The starting design is a 119-residue nanobody directed at the 30S ribosomal protein S24e from Methanomicrobiaceae. It sits against a target helix and the loop that follows it, using all three CDRs and part of its framework.

Target sequence: MTTIDINFTKYEESVEMKRKDIEFTLNFEGAIPARKDILDEISLCYGAPQELVALDKLRTVRGKKQANGKARIYPDSQTMKRCEKKPRK

Starting design: QLQLVESGGGLVQPGGSLRLSCEASGSTSSIITTAWYRQAPGKQRELVAWIRNSGTAYYADSVKGRFTISRDNAKNTVYLQMNSLRPEDTAIYYCAAATERGGTYRIHWGKGTPVTVSS

This is the structural model for those sequences.
């Protein structure tokens, strides 16, 4: 099982949305890590069920074995459904 | 510096029970979450359950109502009580712990304990 090298670079809490916004970088030697492995690490580190984590598509850094990512962590599925369905924010 | 040792795996018939143990040693005060994962041959590793220091627990839908995760702080041990076992529960079960120090998170893995559910 390949261990991913994830560095969390930004953390903000929205009191209004009751949501945690995180940014991170991935460093990898071979293939880019699978979404599932990234979600597992976020889930364990922030203590949140994987289904309450909205993970954006990774942005690879050209010429480097690195990718940037963003995720939002919700307190419950109702809040997540409401916030993730809104077209503006 | 943090070590996790799983035990309690084995062979059991469908409908049977097993209790897995994950004993932590070393820098255990940094642990914020302990989890059980499993991986069957040829399949991706999947989360089974986790428990926070607060005692709040999470379960995958496939094991809700059959598995219970619990914590014994005096022994630095997390348990997974597995009841009503099914052949699809067959896998190597891994203990994982997330630690936090000064805003830095790390995940530590045990070596796994095999569970076989078969007639």
């Amino acid at each position: 099982m390949t261990t991913i090298d994830i560095n969390f670079t930004k953390y903000e809490e929205s009191v209004e949305m009751k949501r945690k916004d995180i940014e991170f970088t991935l460093n990898f030697e071979g293939a880019i890590p699978a979404r599932k492995d990234i979600l597992d690490e976020i889930s364990l580190c922030y203590g949140a069920p994987q289904e309450l984590v909205a993970l954006d598509k990774l942005r690879t850094v050209r010429g480097k074995k690195q990718a940037n990512g963003k995720a939002r962590i919700y307190p419950d599925s109702q809040t997540m459904k409401r916030c993730e369905k809104k077209p503006r924010k | 510096q943090l070590q996790l040792v799983e035990s309690g795996g084995g062979l059991v018939q469908p409908g049977g029970s097993l209790r897995l143990s994950c004993e932590a040693s070393g820098s255990t005060s940094s642990i914020i979450t302990t989890a059980w994962y499993r991986q069957a041959p040829g399949k991706q590793r999947e989360l089974v359950a986790w428990i926070r220091n607060s005692g709040t627990a999470y379960y995958a839908d496939s094991v809700k109502g059959r598995f219970t995760i619990s914590r014994d702080n005096a022994k630095n041990t997390v348990y997974l009580q597995m009841n009503s076992l099914r052949p699809e529960d067959t896998a190597i079960y891994y203990c994982a712990a997330a630690t936090e120090r000064g805003g830095t998170y790390r995940i530590h893995w045990g070596k796994g304990t095999p569970v076989t559910v078969s007639s």

Residues are numbered sequentially along each chain, not by an antibody scheme, and belong to the binder unless marked as the target's. Target L44 lies at the center of the site, surrounded by the binder's T33, A35, Y37, W50, A98 and I107. On one side, CDR2 covers the target loop from G47 to P49. On another, framework residue R45 forms a salt bridge with target D37. All structures here are predicted, and every effect comes from a computed assessment of the interface, not a measurement.

The first step is A96F, in CDR3, where the alanine only grazes target L44. The variant is a far poorer predicted binder and is dropped. It cannot be placed reliably on the target, so there are no new contacts to read, though a phenyl ring may simply be too large for this spot.

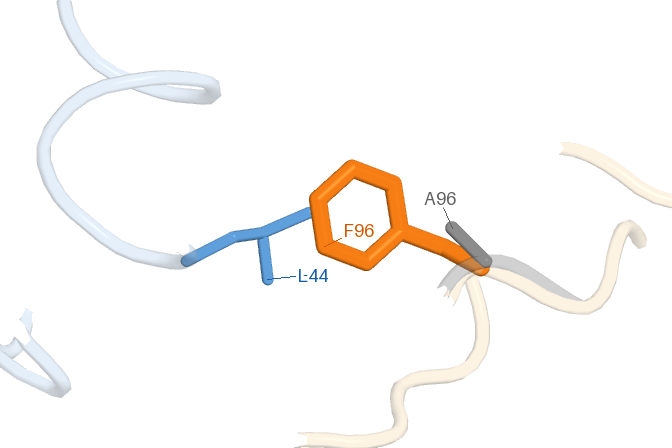
A96F near target L44, with the variant laid onto the earlier pose, the old side chain in gray, the new one in orange and the target in blue. In every panel, a dashed line is a polar contact in that particular model; the text goes by what most predictions agree on, which may be fewer bonds.

Y105V replaces a CDR3 tyrosine that rests on target C45 and Y46. Predicted binding is about the same, so the tyrosine stays. The pose shifts, letting the valine touch target I6, F8 and C45 and form a backbone-to-backbone hydrogen bond with target I6. Meanwhile W50 loses its hydrogen bond to target S43, and the gains and losses may cancel.

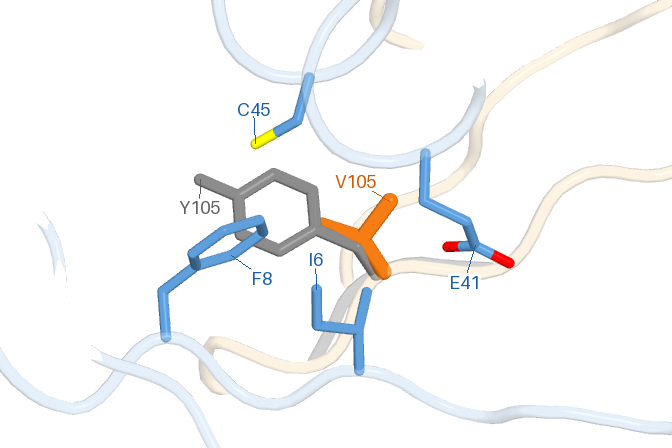
Y105V with target I6, F8, E41 and C45, the old binder laid onto the new pose.

R52M/S54D changes two CDR2 residues: R52 lies against target G47, while S54 has no lasting contact. Together they make a better predicted binder, which becomes the best design so far. The methionine only brushes target G47, and the aspartate finds no steady partner. The pose moves, however: R45 adds a salt bridge to target D40, the G103 backbone bonds to target N7, and T104 meets target D5. Y105 now pairs its backbone with target I6. The benefit may come from this seating of CDR3 along the target's strand, though the step cannot separate the two replacements.

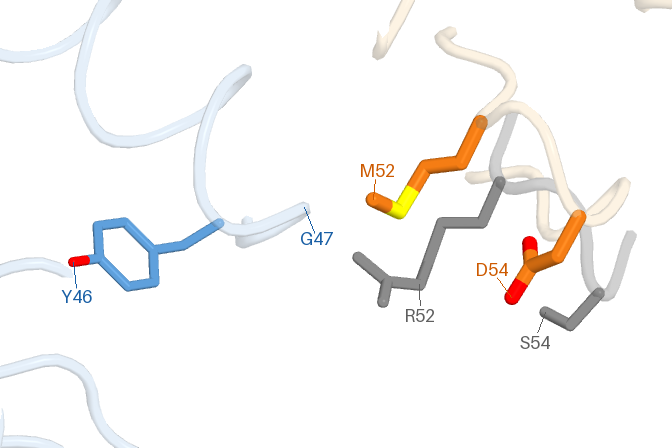
R52M/S54D with target Y46 and G47.

Next comes Y105H/R106T. Besides its backbone bond, Y105 touches target I6, F8 and C45. R106 leans on target T3, forms a salt bridge with target D5 and bonds through its backbone to target E41. The result is a poorer predicted binder and is set aside. In a shifted pose, the histidine sits on target C45 and Y46, the threonine has no stable contact, and R45 loses both salt bridges. Losing hold of the strand is a likely cause.

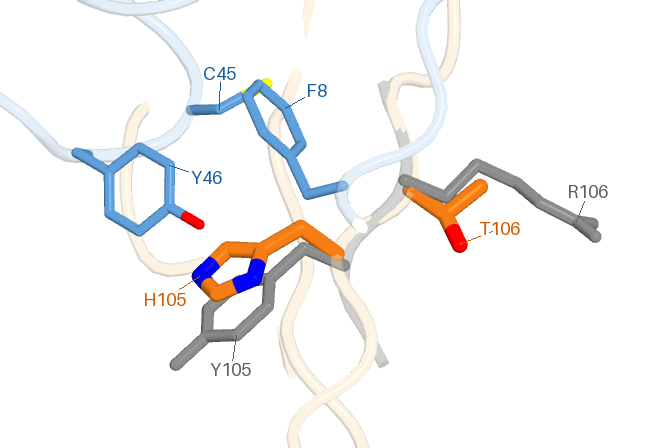
Y105H/R106T with target F8, C45 and Y46, the old binder laid onto the new pose.

Y105V is tried again, now with the tyrosine already lying on target I6, F8 and C45. This time it gives a poorer predicted binder. Valine keeps the same partners and the backbone pairing, but R106 loses its backbone bond to target E41. A small side chain probably covers this patch less fully, and the same replacement can evidently fare differently once its surroundings change.

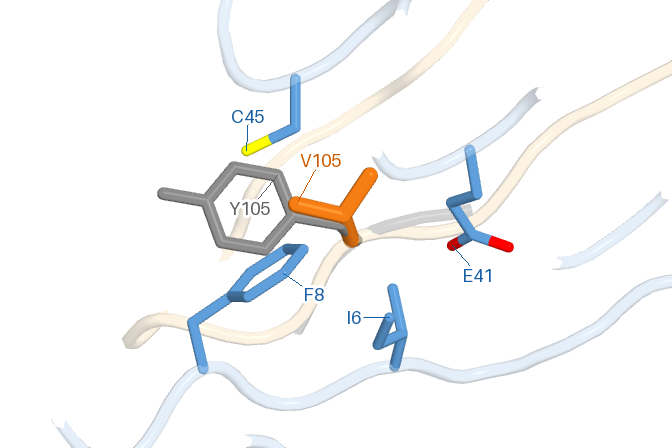
Y105V beside target I6, F8, E41 and C45.

A57T alters a CDR2 residue that makes no consistent contact with the target. The design is a better predicted binder, and T57 is carried forward with M52 and D54. The threonine has no steady contact either, but nearby W50 gains one with target P49. A beta-branched residue might help to brace this part of the binder, although the contacts alone do not establish that.

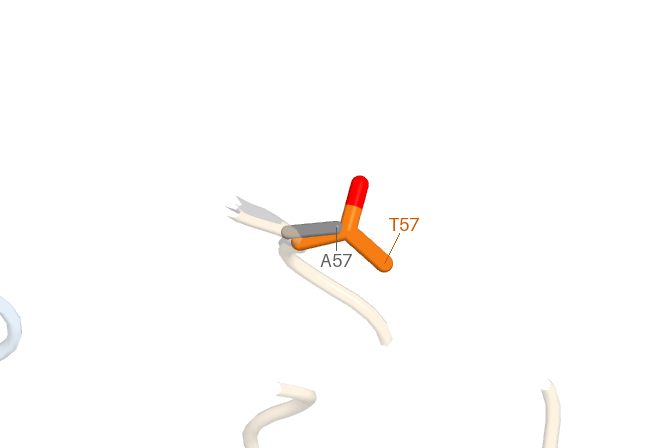
A57T, with no target residue near enough to be drawn.

M52R restores the original arginine where methionine now rests on target G47. Predicted binding is far poorer, so M52 remains. The arginine also touches target G47 and adds a hydrogen bond to the backbone of target L44, while W50 regains its bond to target S43. Across the interface, though, Y37 and R45 lose hydrogen bonds to target D40 and K36, respectively. Arginine may win its local bond at the framework's expense, which suggests that methionine contributed to the earlier paired gain.

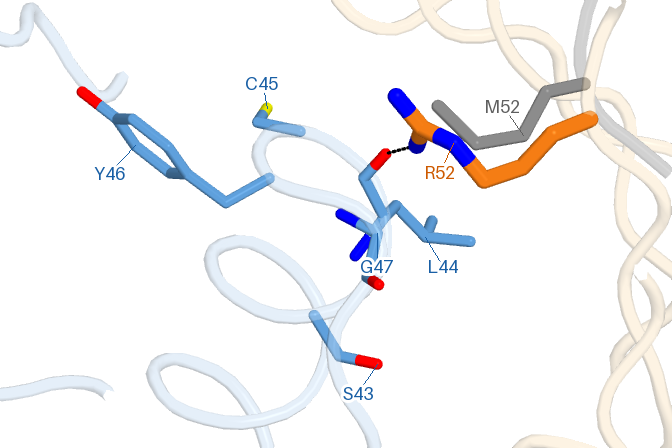
M52R with target residues S43 through G47.

I107L swaps one isomer for another at a CDR3 position that contacts target D40, E41 and L44 and bonds through its backbone to target E41. The variant is neither a better nor a poorer predicted binder, and isoleucine is retained. Leucine reaches the same residues without the backbone bond, so aliphatic bulk of this size seems to matter more than its branching.

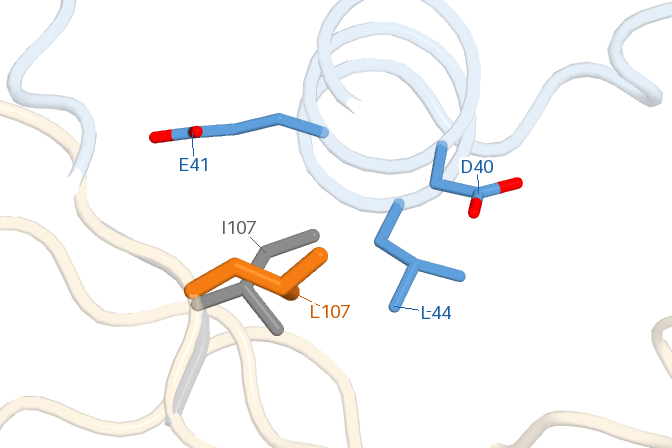
I107L against target D40, E41 and L44.

Y105W puts a larger ring where tyrosine covers target I6, F8 and C45. This makes a poorer predicted binder and is not kept. Tryptophan preserves those contacts and the backbone pairing, and Y58 gains a hydrogen bond to target E51, but W50 comes away from target A48 and P49. The extra bulk may disturb how CDR2 meets the target loop.

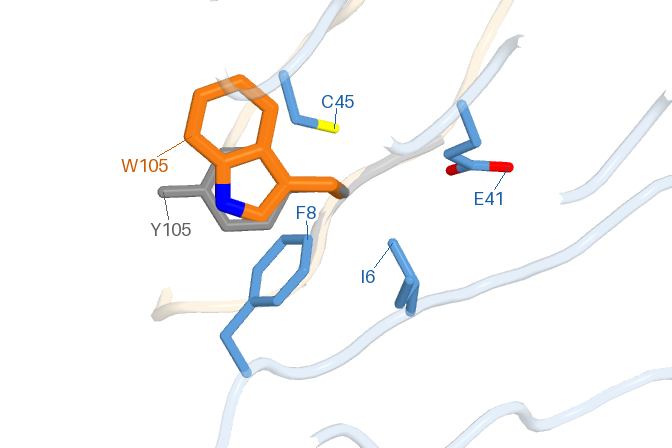
Y105W with target I6, F8, E41 and C45.

With M52H, histidine takes the place of the methionine on target G47. A far poorer predicted binder results. Histidine still touches that glycine, yet in CDR3, G103 loses its bond to target N7 and R106 leaves target T3. Taken with the arginine result, this suggests that a flexible, nonpolar side chain at position 52 lets the rest of the interface settle better than a polar one does.

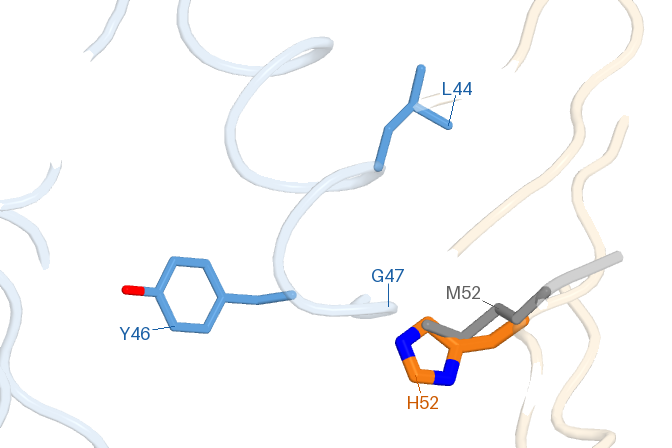
M52H near target L44, Y46 and G47.

Y105E exchanges the tyrosine on target I6, F8 and C45 for an acidic residue. The design is a far poorer predicted binder and is discarded. Glutamate holds no steady contact, the backbone pairing is gone, and T104 loses its hydrogen bond to target N7. A carboxylate is probably costly to bury on this nonpolar patch, especially with target E41 nearby.

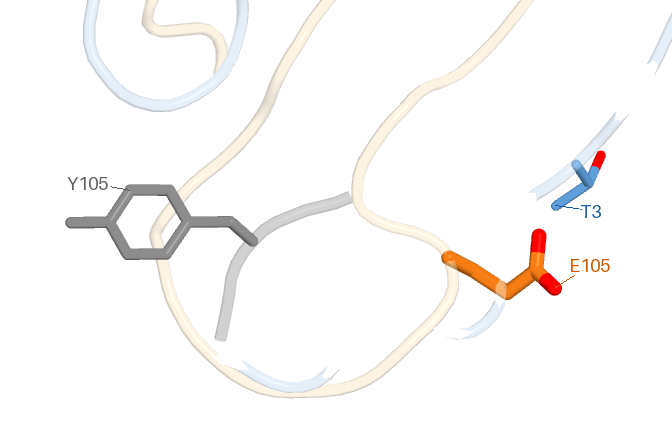
Y105E with target T3, the old binder laid onto the new pose.

R106T is now made alone, replacing the arginine that touches target T3 and pairs with the charge of target D5. It, too, yields a far poorer predicted binder. Threonine manages a hydrogen bond to target D5, but the backbone bonds from G103 to target N7 and from I107 to target E41 disappear. Arginine's reach and charge appear to anchor the stretch of CDR3 around it.

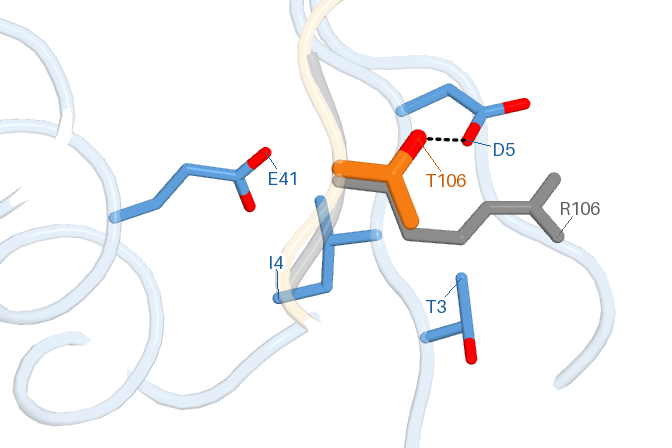
R106T with target T3, I4, D5 and E41.

Y58L/R106Y combines another replacement of that arginine with one in CDR2, where Y58 lies on target P49. The pair is a far poorer predicted binder than the best design so far. The pose shifts, leucine merely skims target G47, and the new tyrosine rests on target D5 with no salt bridge. A35 also loses contact with target L44. The missing charge pair and the missing ring on the proline could both contribute.

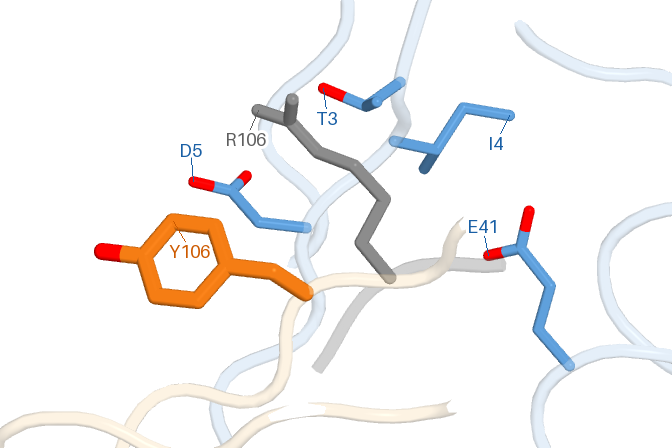
R106Y with target T3, I4, D5 and E41.

T104N changes a residue that sits against target D5 and hydrogen bonds to target N7. Predicted binding becomes far poorer, and threonine stays. Asparagine makes only glancing contact with target N7, while G103, R106 and I107 each lose an interaction. Both side chains are small and polar, but threonine favors an extended backbone, which may be what keeps CDR3 aligned with the target's strand.

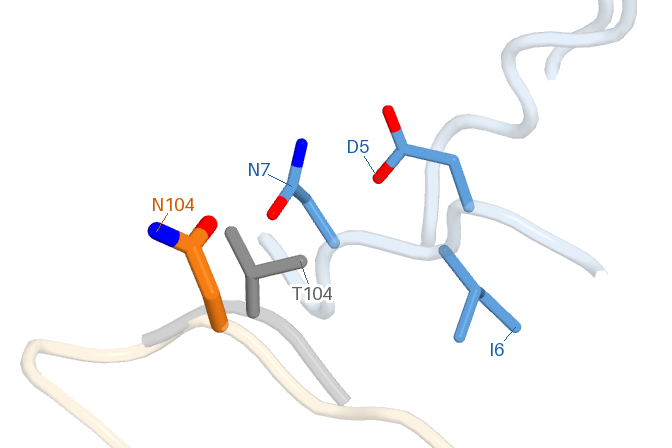
T104N alongside target D5, I6 and N7.

D54S/Y105H returns position 54, which has no stable contact, to serine and puts histidine in place of the tyrosine on target I6, F8 and C45. The variant is a comparable predicted binder, and neither replacement is adopted. Histidine keeps the tyrosine's partners and backbone bond, and Y58 gains a bond to target E51. Unless the two effects offset each other, D54 is dispensable and histidine is an adequate ring here. That would point to R106T as the main liability in Y105H/R106T.

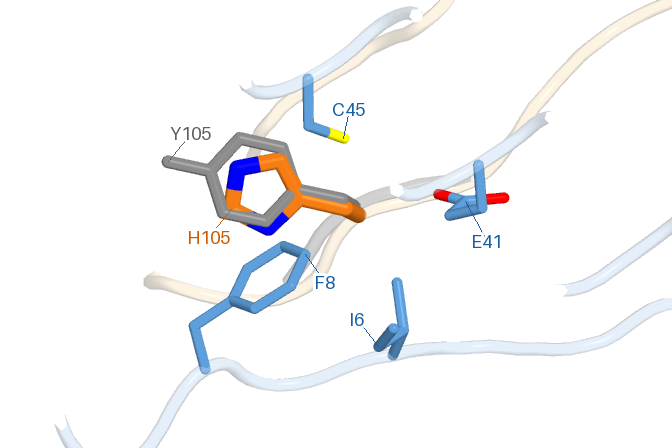
Y105H with target I6, F8, E41 and C45.

In Y58L/T104Y, the residues replaced are the tyrosine on target P49 and the threonine on target D5 and N7. This combination is a poorer predicted binder and is left behind. Leucine again hardly reaches target G47. Y104 lies on target D5 and N7 without the hydrogen bond, T33 and A35 lose target L44, and Y37 switches hydrogen bond partners. Looser packing around the target helix may be the cost, but it cannot be assigned to either replacement alone.

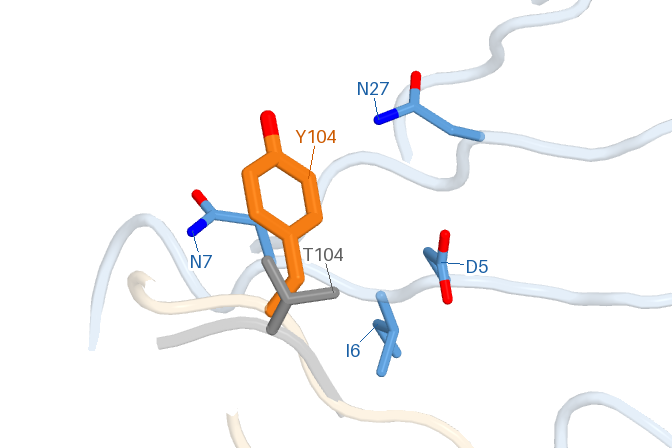
T104Y with target D5, I6, N7 and N27.

R106L/I107V changes two neighbors: the arginine on target T3 and D5, and the isoleucine on target D40, E41 and L44. The outcome is a poorer predicted binder, so both originals remain. Leucine finds no lasting partner, valine touches only target E41 and L44, and T33 and A35 lose their hold on target L44. The lost salt bridge is a plausible cause, perhaps compounded by the shorter side chain at 107.

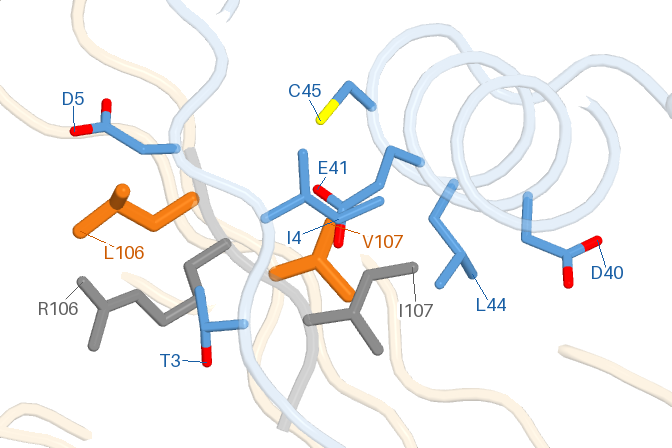
R106L/I107V with target T3, I4, D5, D40, E41, L44 and C45.

G103R adds a long, charged side chain to a glycine whose backbone bonds to target N7. Predicted binding is essentially unchanged, and glycine is kept. The arginine makes only faint contact with target I6, N7 and F8, and the other contacts hold. This position seems to have room to spare, and its backbone bond may matter little by itself.

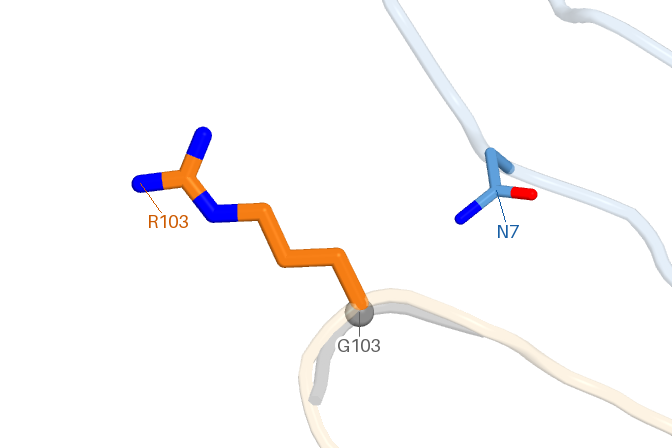
G103R next to target N7.

A98L enlarges a CDR3 alanine that touches target L44. The variant is a better predicted binder and becomes the best design so far. Leucine keeps that contact and extends to target C45, although T33 lets go of target L44 and Y37 loses its hydrogen bond to target D40. Filling nonpolar space against the helix probably outweighs those losses.

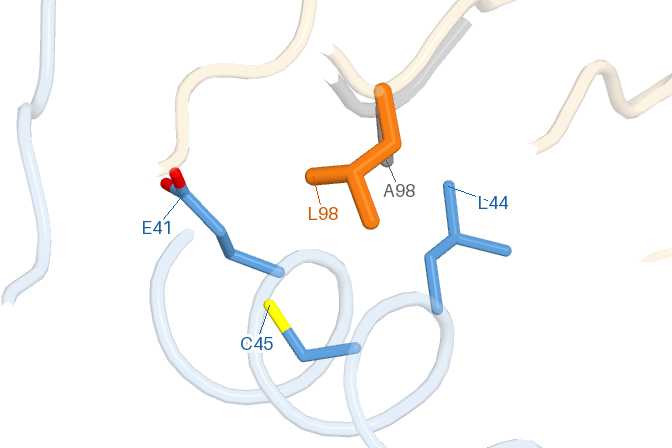
A98L with target E41, L44 and C45.

The best design overall carries R52M/S54D/A57T/A98L. It is a far better predicted binder than the start, and its interface is modelled with confidence.

Final design: QLQLVESGGGLVQPGGSLRLSCEASGSTSSIITTAWYRQAPGKQRELVAWIMNDGTTYYADSVKGRFTISRDNAKNTVYLQMNSLRPEDTAIYYCAALTERGGTYRIHWGKGTPVTVSS

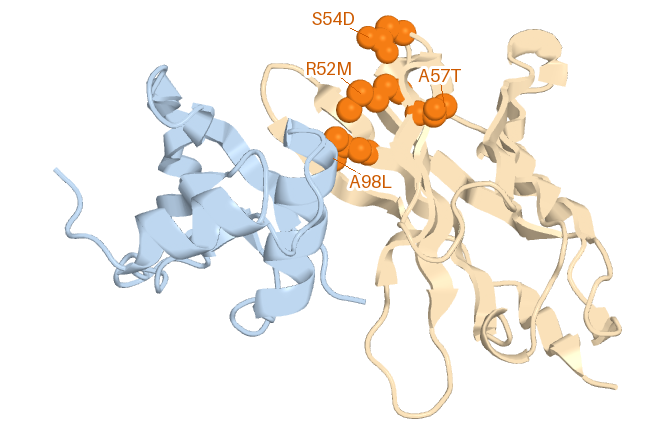
The whole final complex, with the target in pale blue, the binder in pale orange and the side chains that differ from the start as orange spheres.

For this target, the predictions favor a binder that grips the helix and the adjacent strand together. On the helix, target L44 and C45 call for nonpolar cover, supplied by the binder's A35, W50, a leucine at 98, and isoleucine or leucine at 107. The binder's R45 complements the acidic target residues D37 and D40. Along the strand, the preferred set is threonine at 104 to bond with target N7, a modest ring such as tyrosine at 105 to cover target I6 and F8 while pairing backbones, and arginine at 106 for target D5. In CDR2, the predictions favor methionine at 52 and threonine at 57, both apparently acting indirectly. Y58 on target P49 looks worth keeping, although it is never replaced alone.

The computed results argue against phenylalanine at 96, arginine or histidine at 52, asparagine at 104, and giving up the arginine at 106. Once CDR3 lies along the strand, they also disfavor valine, tryptophan and especially glutamate at 105. An added hydrogen bond is no guarantee of better predicted binding, so each replacement is best judged by whether the contacts on both helix and strand survive it.